The target is the sulfur carrier subunit of molybdopterin synthase from Alphaproteobacteria.

Target sequence: MKIFYFSWVREKVGISNEDFSLPQHVTNIEQLAKFLQSKGGGYSDAFADLSVIKAAVNREHVKLDCAISENDEVAFFPPVTGG

Starting antibody Fv, numbered sequentially along each chain: VH: EVQLVESGPSLVKPSQTLSLTCSVTGDSITSDYWNWIRKFPGNKLEFMGYIDYDGYTIYKPSLKSRISITRDTSKNQYFLQLNSVTAEDTATYYCAREVFSIQKWTIRMSYWGQGTSVTVSS VL: DIQMTQTTSSLSASLGDGITISCRASQDVNNNVNWYQQKPDGTVKLLIYYSNYLNSGVPSRFSGSGSGTDYSLTISNLEQEDIATYFCQQTKYPPETFGGGTKLEIK

Predicted complex (target, then binder):
Amino acid sequence: MKIFYFSWVREKVGISNEDFSLPQHVTNIEQLAKFLQSKGGGYSDAFADLSVIKAAVNREHVKLDCAISENDEVAFFPPVTGG
Amino acid sequence: EVQLVESGPSLVKPSQTLSLTCSVTGDSITSDYWNWIRKFPGNKLEFMGYIDYDGYTIYKPSLKSRISITRDTSKNQYFLQLNSVTAEDTATYYCAREVFSIQKWTIRMSYWGQGTSVTVSS
Amino acid sequence: DIQMTQTTSSLSASLGDGITISCRASQDVNNNVNWYQQKPDGTVKLLIYYSNYLNSGVPSRFSGSGSGTDYSLTISNLEQEDIATYFCQQTKYPPETFGGGTKLEIK
Repeated sequence: MKIFYFSWVREKVGISNEDFSLPQHVTNIEQLAKFLQSKGGGYSDAFADLSVIKAAVNREHVKLDCAISENDEVAFFPPVTGG
Repeated sequence: EVQLVESGPSLVKPSQTLSLTCSVTGDSITSDYWNWIRKFPGNKLEFMGYIDYDGYTIYKPSLKSRISITRDTSKNQYFLQLNSVTAEDTATYYCAREVFSIQKWTIRMSYWGQGTSVTVSS
Repeated sequence: DIQMTQTTSSLSASLGDGITISCRASQDVNNNVNWYQQKPDGTVKLLIYYSNYLNSGVPSRFSGSGSGTDYSLTISNLEQEDIATYFCQQTKYPPETFGGGTKLEIK
């Protein structure tokens, strides 16, 4: 799985993207975000409040309950207000 | 068809504030990331900062104390202010669009202005 | 900050030749490297993104390669319009940083 980070999410995490091995117990976006938050440091800061985080899977905006798999591309970013 | 045009003074005195405008046509600044980049004499390029589609600003840490990037969405313009300039700030200043789209899924500076030359000299 | 090094500051080549411009990152950037062309009139264009993807409208005689810390831009069948300075950029670790540029002259 490849994970992308944009805007202040990217700045807090400290990287623009990473290759990620999806744990078997992580099956949706919310679980992935909570797993990333548990890594501490910049991840804890970036994912502290999931209500201000949006996600995309394979280039489509999704809700936190969206299922994910090892071959997906995932992005996390702030809410888009202008477009 | 997206065009970015830098404007502002070509000469600024030391200790003053450099103020530049980027005028954008062909698309809205409420999408993507809107960058300021400068090229020093000797061809060194430096990323300075950007304002994103939501109005959040990100600055290069070494500039953070002196830089401000703002926007006017009604005029489709964004701005650079660099405080307390010195001769070391003499450069050509570029505005650039870094494309962000969920459907396009790209992180690249695809559109640049032609640049405006700024000299800091007494 | 990540240092991007282009050790060759200028190259001279003939029309129809091929050339390769090198760029080294101070640490692994995992293909997060872009290449830009700046023409003598000052215009800047994106050529290559993510190490080896050709930007829309860029001639296929441009190509990118590399991995880890070592990246290259290759230009085949040089044309007069290729007179420019070429810059690499890393986008893996904020802040984004550029190489020092390589000026291409054609005889």

All structures and binding effects described here are computed rather than measured.

## Variant 1: light-chain Pro94

Substituting light-chain proline 94 to threonine is predicted to be unfavorable for binding. In the starting design, this CDR-L3 proline rests against target Arg10 and Glu11; with threonine, the complex cannot be modelled confidently. The proline ring may both supply a packing surface and restrain the loop. The starting design remains the current lead.

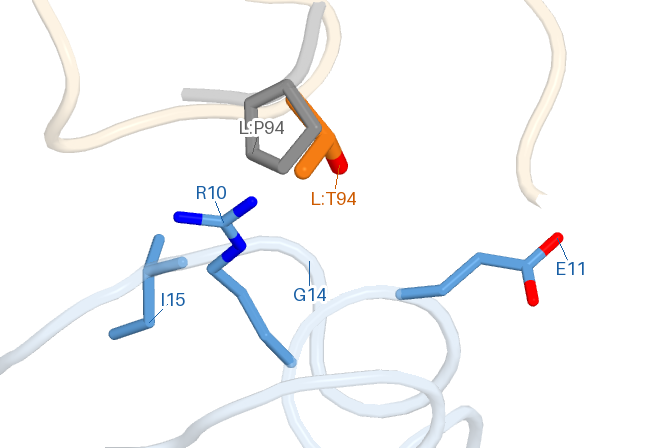
Light-chain proline 94 to threonine near target Arg10, Glu11, Gly14 and Ile15, with the old side chain gray, the new one orange and target residues blue. These views use one predicted model apiece and draw its polar contacts as dashes; the description keeps to bonds found in a majority of the models.

## Variant 2: heavy-chain Asp54

Changing heavy-chain aspartate 54 to serine is expected to strengthen binding. The CDR-H2 aspartate only grazes target Pro79, Val80 and Thr81, and serine makes no persistent contact. Elsewhere, heavy-chain Ile107 gains packing against target Arg10, while heavy-chain Ile102 loses it against target Arg59. The benefit may come from removing an unpaired charge beside an uncharged loop. This variant becomes the current lead.

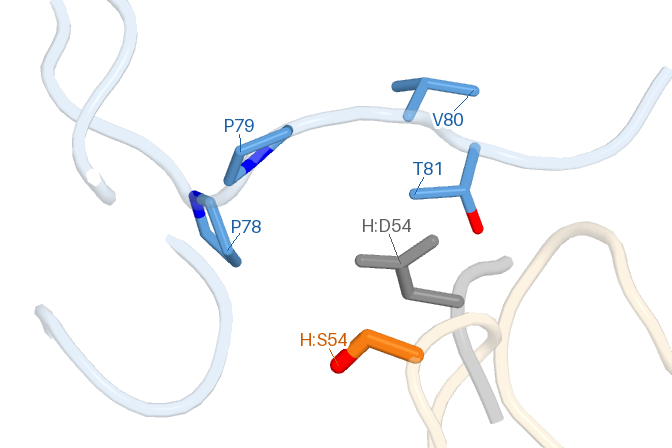
Heavy-chain aspartate 54 to serine beside target Pro78 through Thr81.

## Variant 3: heavy-chain Asp52 and light-chain Lys92

The model suggests that heavy-chain aspartate 52 to lysine, together with light-chain lysine 92 to arginine, leaves affinity far lower than before. In the current lead, heavy-chain Asp52 hydrogen-bonds to target Ser7, and light-chain Lys92 pairs backbone to backbone with target Ser16. The variant yields no reliable binding arrangement. Charge reversal is the more drastic change, but the effects cannot be separated, and neither substitution is kept.

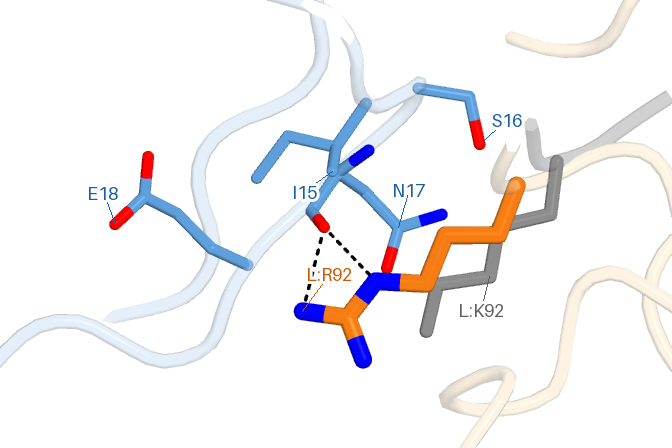
Light-chain lysine 92 to arginine beside target Ile15 through Glu18.

## Variant 4: heavy-chain Asp52

Heavy-chain aspartate 52 to serine is predicted to disfavor complex formation strongly, and is discarded. Again no dependable pose emerges. Serine can hydrogen-bond, but it is shorter and uncharged, so the site at target Ser7 appears to need the reach or charge of the carboxylate. Losing this aspartate could therefore suffice to explain the preceding result.

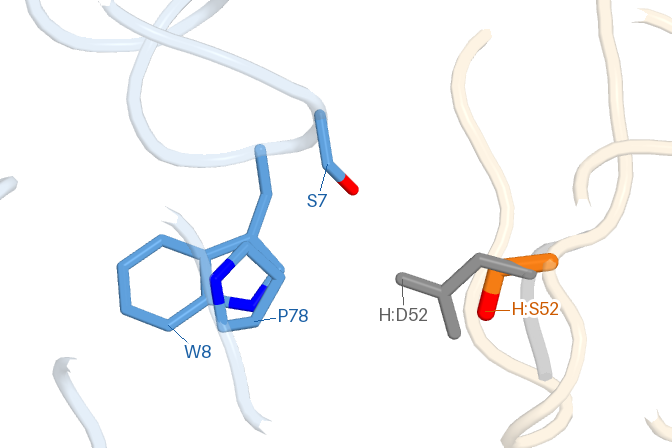
Heavy-chain aspartate 52 to serine near target Ser7, Trp8 and Pro78.

## Variant 5: heavy-chain Tyr56 and Phe100

Combining heavy-chain tyrosine 56 to glutamate with heavy-chain phenylalanine 100 to methionine renders the antibody a less potent binder in the model. Glutamate still lies against target Trp8, as tyrosine does. Phenylalanine, in CDR-H3, contacts target Phe6, Phe77 and Val80, whereas methionine reaches only Phe6, and heavy-chain Trp105 also loses target Ala56. Aromatic rings probably suit these nonpolar surfaces better, although neither substitution can be blamed individually. The current lead stands.

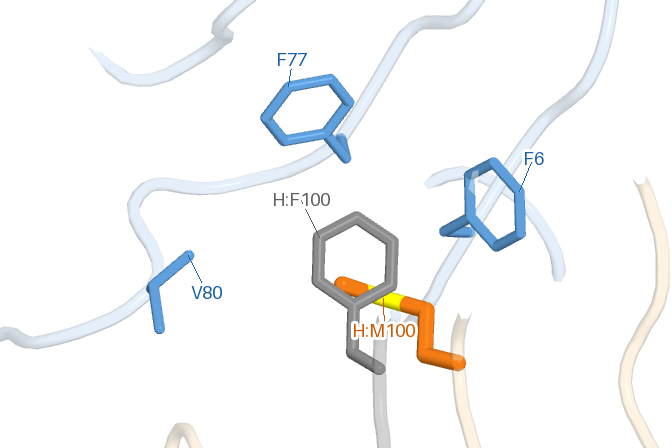
Heavy-chain phenylalanine 100 to methionine near target Phe6, Phe77 and Val80.

## Variant 6: heavy-chain Trp105

Heavy-chain tryptophan 105 to glutamate is predicted to be roughly neutral for binding. Tryptophan covers target Phe4, Phe6, Ala56, Arg59 and Ala75. Glutamate retains Phe4 and Arg59 and forms a salt bridge with the latter, but approaches the like-charged target Glu73. Heavy-chain Ile102 also regains target Arg59. These gains plausibly offset the lost nonpolar coverage and the repulsion. Tryptophan stays.

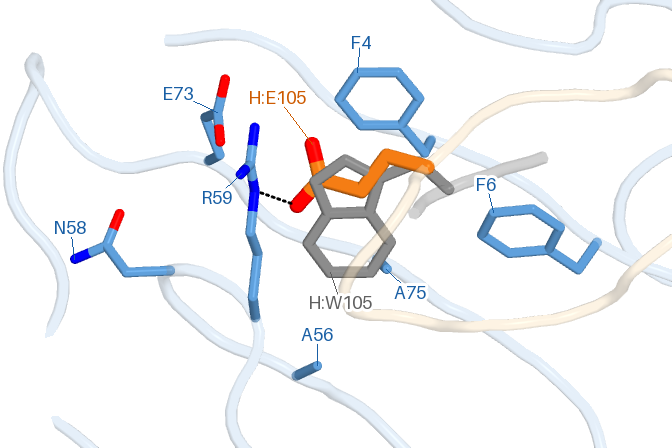
Heavy-chain tryptophan 105 to glutamate among target Phe4, Phe6, Ala56, Asn58, Arg59, Glu73 and Ala75.

## Variant 7: heavy-chain Ser31

Heavy-chain serine 31 to alanine is expected to leave binding essentially unchanged. The CDR-H1 serine just brushes the target's terminal Gly83, and alanine has no stable contact, so the hydroxyl seems to contribute little. The substitution is not carried forward.

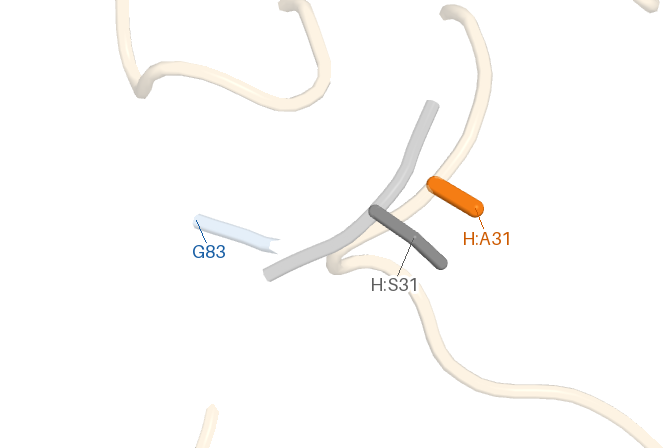
Heavy-chain serine 31 to alanine near target Gly83.

## Variant 8: light-chain Lys92

The model suggests that light-chain lysine 92 to histidine raises affinity for the target. Histidine preserves the backbone pairing with target Ser16, adds further backbone hydrogen bonding to that residue, and packs against target Ile15. Nearby, light-chain Pro94 gains contact with target Gly14. A compact ring may settle against this loop better than a flexible, charged chain. The variant becomes the current lead.

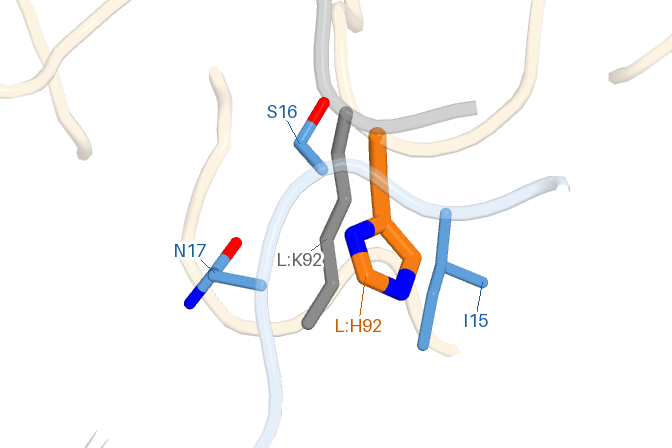
Light-chain lysine 92 to histidine beside target Ile15, Ser16 and Asn17.

## Variant 9: heavy-chain Tyr53

Heavy-chain tyrosine 53 to aspartate likely leaves complex formation about the same, according to the model. Tyrosine hydrogen-bonds to the backbone of target Pro78 and lies against Pro78 and Val80. Aspartate keeps only Val80, while heavy-chain Ile58 gains packing on target Trp8. The ring thus appears dispensable, but without an improvement the current lead retains tyrosine.

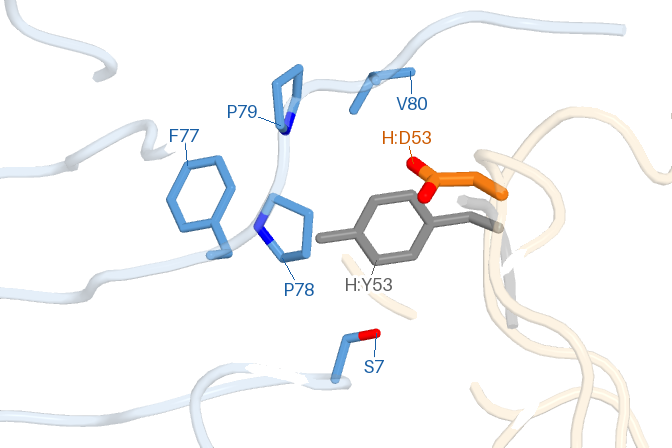
Heavy-chain tyrosine 53 to aspartate near target Ser7 and Phe77 through Val80.

## Variant 10: light-chain Thr91

Light-chain threonine 91 to isoleucine renders the antibody neither more nor less potent in predicted binding. Both residues hydrogen-bond to target Arg10 and Ser16 through their backbone, which may explain the tolerance. Heavy-chain Trp105 loses target Phe6 and Asn58, and heavy-chain Ile107 loses target Arg10, at no evident cost. Threonine is retained.

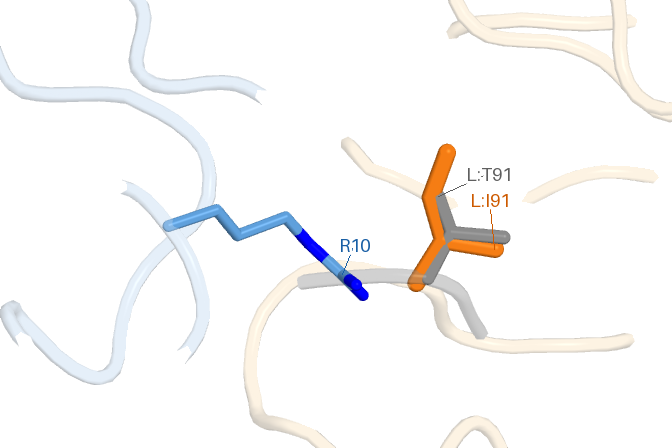
Light-chain threonine 91 to isoleucine beside target Arg10.

## Variant 11: light-chain Asn30 and Pro94

Light-chain asparagine 30 to leucine, with light-chain proline 94 to alanine, is predicted to be highly unfavorable for binding. In CDR-L1, leucine packs against target Asn17, which asparagine scarcely reaches. Alanine, however, gives up proline's contact with target Arg10 and only skims Glu11 and Gly14. Light-chain Asn32 and His92 gain hydrogen bonds to target Ser16 as light-chain Thr91 loses its own, and heavy-chain Ile102 loses target Glu60 and His61. The first variant makes proline removal the likelier cause, though leucine may contribute. Both substitutions are dropped.

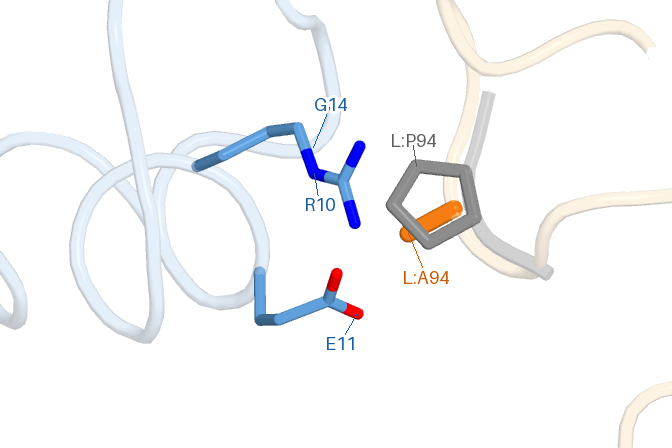
Light-chain proline 94 to alanine near target Arg10, Glu11 and Gly14.

## Variant 12: heavy-chain Thr30

Heavy-chain threonine 30 to serine is expected to have little effect on binding. Threonine has no lasting target contact, whereas serine forms a backbone hydrogen bond to target Thr81. Heavy-chain Ile102 meanwhile loses target Glu60. A bond to the target's probably mobile tail may be worth little, and the current lead is unchanged.

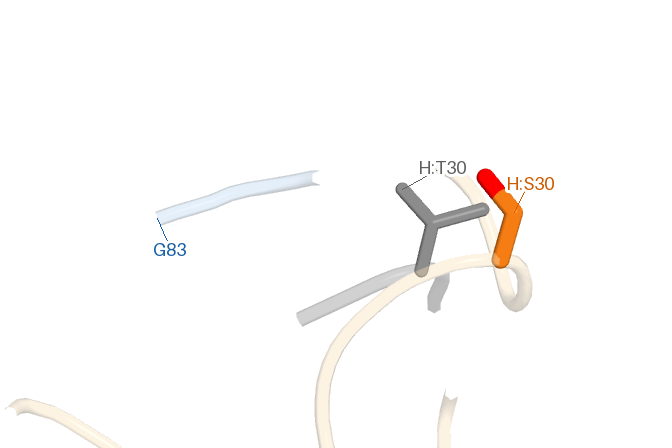
Heavy-chain threonine 30 to serine near target Gly83.

## Variant 13: heavy-chain Tyr53 and light-chain Asn30

The model suggests that heavy-chain tyrosine 53 to aspartate, paired with light-chain asparagine 30 to arginine, leaves affinity higher than before. Aspartate trades the contacts at target Pro78 and Val80 for a backbone hydrogen bond to Thr81. Where asparagine merely grazes target Asn17 and Glu18, the longer, cationic arginine forms a salt bridge with target Asp19. Heavy-chain Asp52 and Ile58 gain packing on target Ser7 and Trp8, respectively, while heavy-chain Tyr33 loses a hydrogen bond to the backbone of target Ser7.

Because the aspartate alone is neutral, the salt bridge is the probable source of the gain, although arginine is not tested separately. Both substitutions enter the current lead.

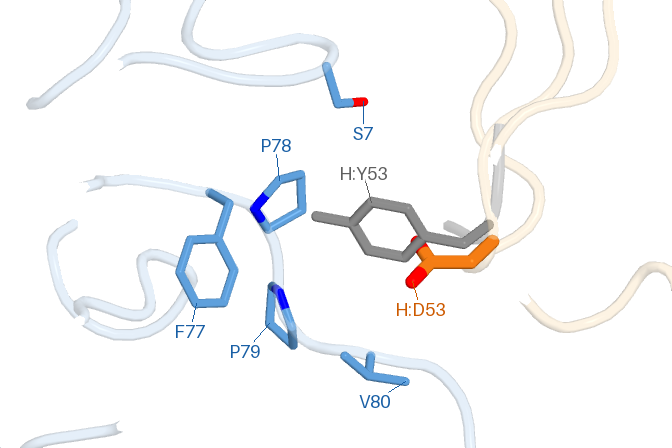
Heavy-chain tyrosine 53 to aspartate near target Ser7 and Phe77 through Val80.

## Variant 14: light-chain Thr91

In this new background, light-chain threonine 91 to isoleucine is predicted to disfavor complex formation. Its backbone hydrogen bonds to target Arg10 and Ser16 persist, but heavy-chain Asp52 loses packing on target Ser7, and heavy-chain Ile107 again loses target Arg10. The contacts do not clearly explain why a previously neutral substitution now carries a cost. Threonine stays.

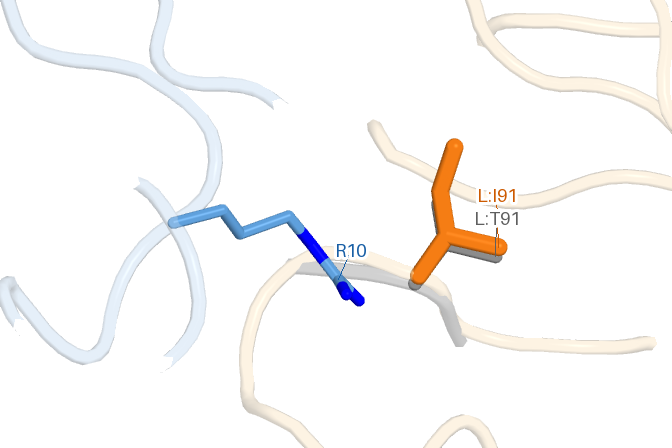
Light-chain threonine 91 to isoleucine beside target Arg10.

## Variant 15: light-chain Asn32

Light-chain asparagine 32 to glycine leaves the modelled binding potency about where it was. The hydrogen bond to target Asn17 disappears, and heavy-chain Ile107 loses target Arg10. Heavy-chain Tyr50 replaces Asp52 as the hydrogen-bond partner of target Ser7, heavy-chain Asp53 bonds to the backbone of target Thr81, and heavy-chain Phe100 gains target Val80. These shifts may compensate for the losses. Glycine is not adopted.

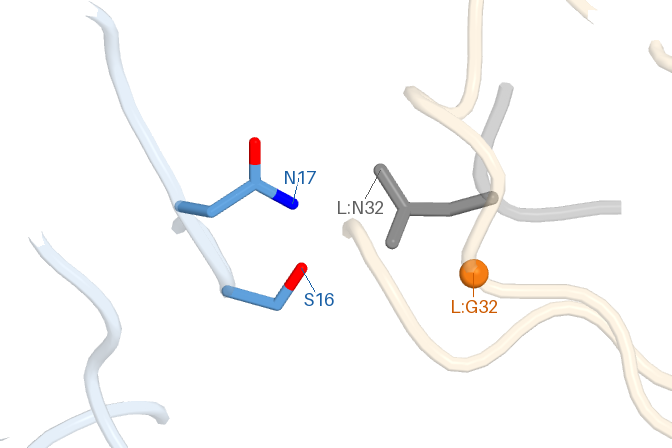
Light-chain asparagine 32 to glycine beside target Ser16 and Asn17.

## Variant 16: light-chain Pro94

Light-chain proline 94 to valine is predicted to be very unfavorable for binding. Valine keeps target Arg10 and Gly14, even pairing backbones with the latter, but loses target Glu11, and heavy-chain Trp105 loses target Ala56. Polar, small and branched nonpolar replacements all appear in poorer variants, which suggests that the ring's shape and backbone restraint matter more than hydrophobicity alone. Proline is retained.

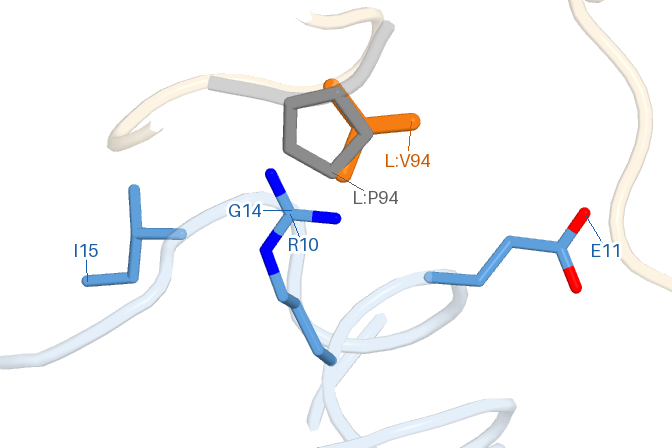
Light-chain proline 94 to valine near target Arg10, Glu11, Gly14 and Ile15.

## Variant 17: heavy-chain Ile58

Heavy-chain isoleucine 58 to alanine is expected to weaken binding. Isoleucine spans target Trp8 and Glu11, whereas alanine reaches only Glu11. Heavy-chain Tyr50 gains a hydrogen bond to target Glu11, and heavy-chain Asp52 loses packing on target Ser7. The new polar contact apparently cannot replace nonpolar bulk against the tryptophan, and isoleucine stays.

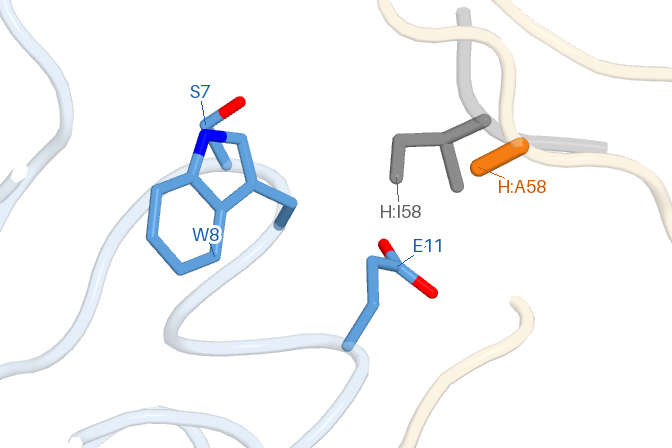
Heavy-chain isoleucine 58 to alanine near target Ser7, Trp8 and Glu11.

## The final design and the target's preferences

The best design overall is variant 13, which carries heavy-chain Asp53 and Ser54 with light-chain Arg30 and His92. It is predicted to bind far better than the starting design, through a confidently modelled interface.

Final sequence: VH: EVQLVESGPSLVKPSQTLSLTCSVTGDSITSDYWNWIRKFPGNKLEFMGYIDDSGYTIYKPSLKSRISITRDTSKNQYFLQLNSVTAEDTATYYCAREVFSIQKWTIRMSYWGQGTSVTVSS VL: DIQMTQTTSSLSASLGDGITISCRASQDVRNNVNWYQQKPDGTVKLLIYYSNYLNSGVPSRFSGSGSGTDYSLTISNLEQEDIATYFCQQTHYPPETFGGGTKLEIK

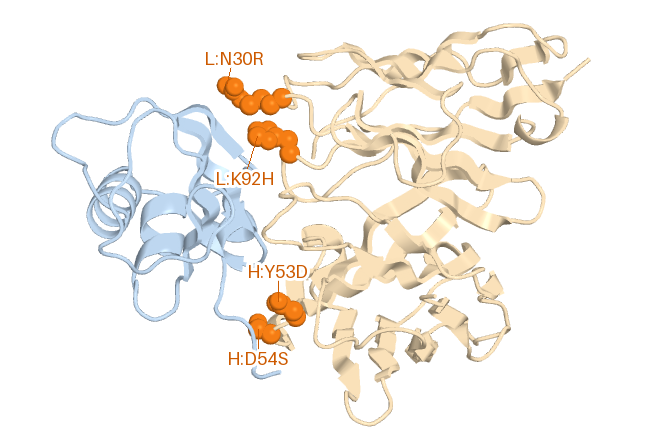
The final complex, with the target pale blue, the binder pale orange and side chains that differ from the start as orange spheres.

The predictions favor aspartate at heavy-chain 52, facing target Ser7, and proline at light-chain 94, against target Arg10 and Glu11. They support nonpolar bulk at heavy-chain 58, against target Trp8, and, less certainly, aromatic rings at heavy-chain 56 and 100, over target Trp8, Phe6 and Phe77. Histidine at light-chain 92 suits target Ile15 and Ser16, and serine is preferred to aspartate at heavy-chain 54. Arginine at light-chain 30 probably helps by pairing with target Asp19, joining the untested salt bridge between light-chain Glu96 and target Arg10.

Heavy-chain 30, 31, 53 and 105 and light-chain 32 tolerate the replacements tried. The predictions argue against replacing heavy-chain Asp52 or light-chain Pro94, shrinking heavy-chain Ile58, or assuming that a substitution neutral in one background, such as isoleucine at light-chain 91, will remain so in another.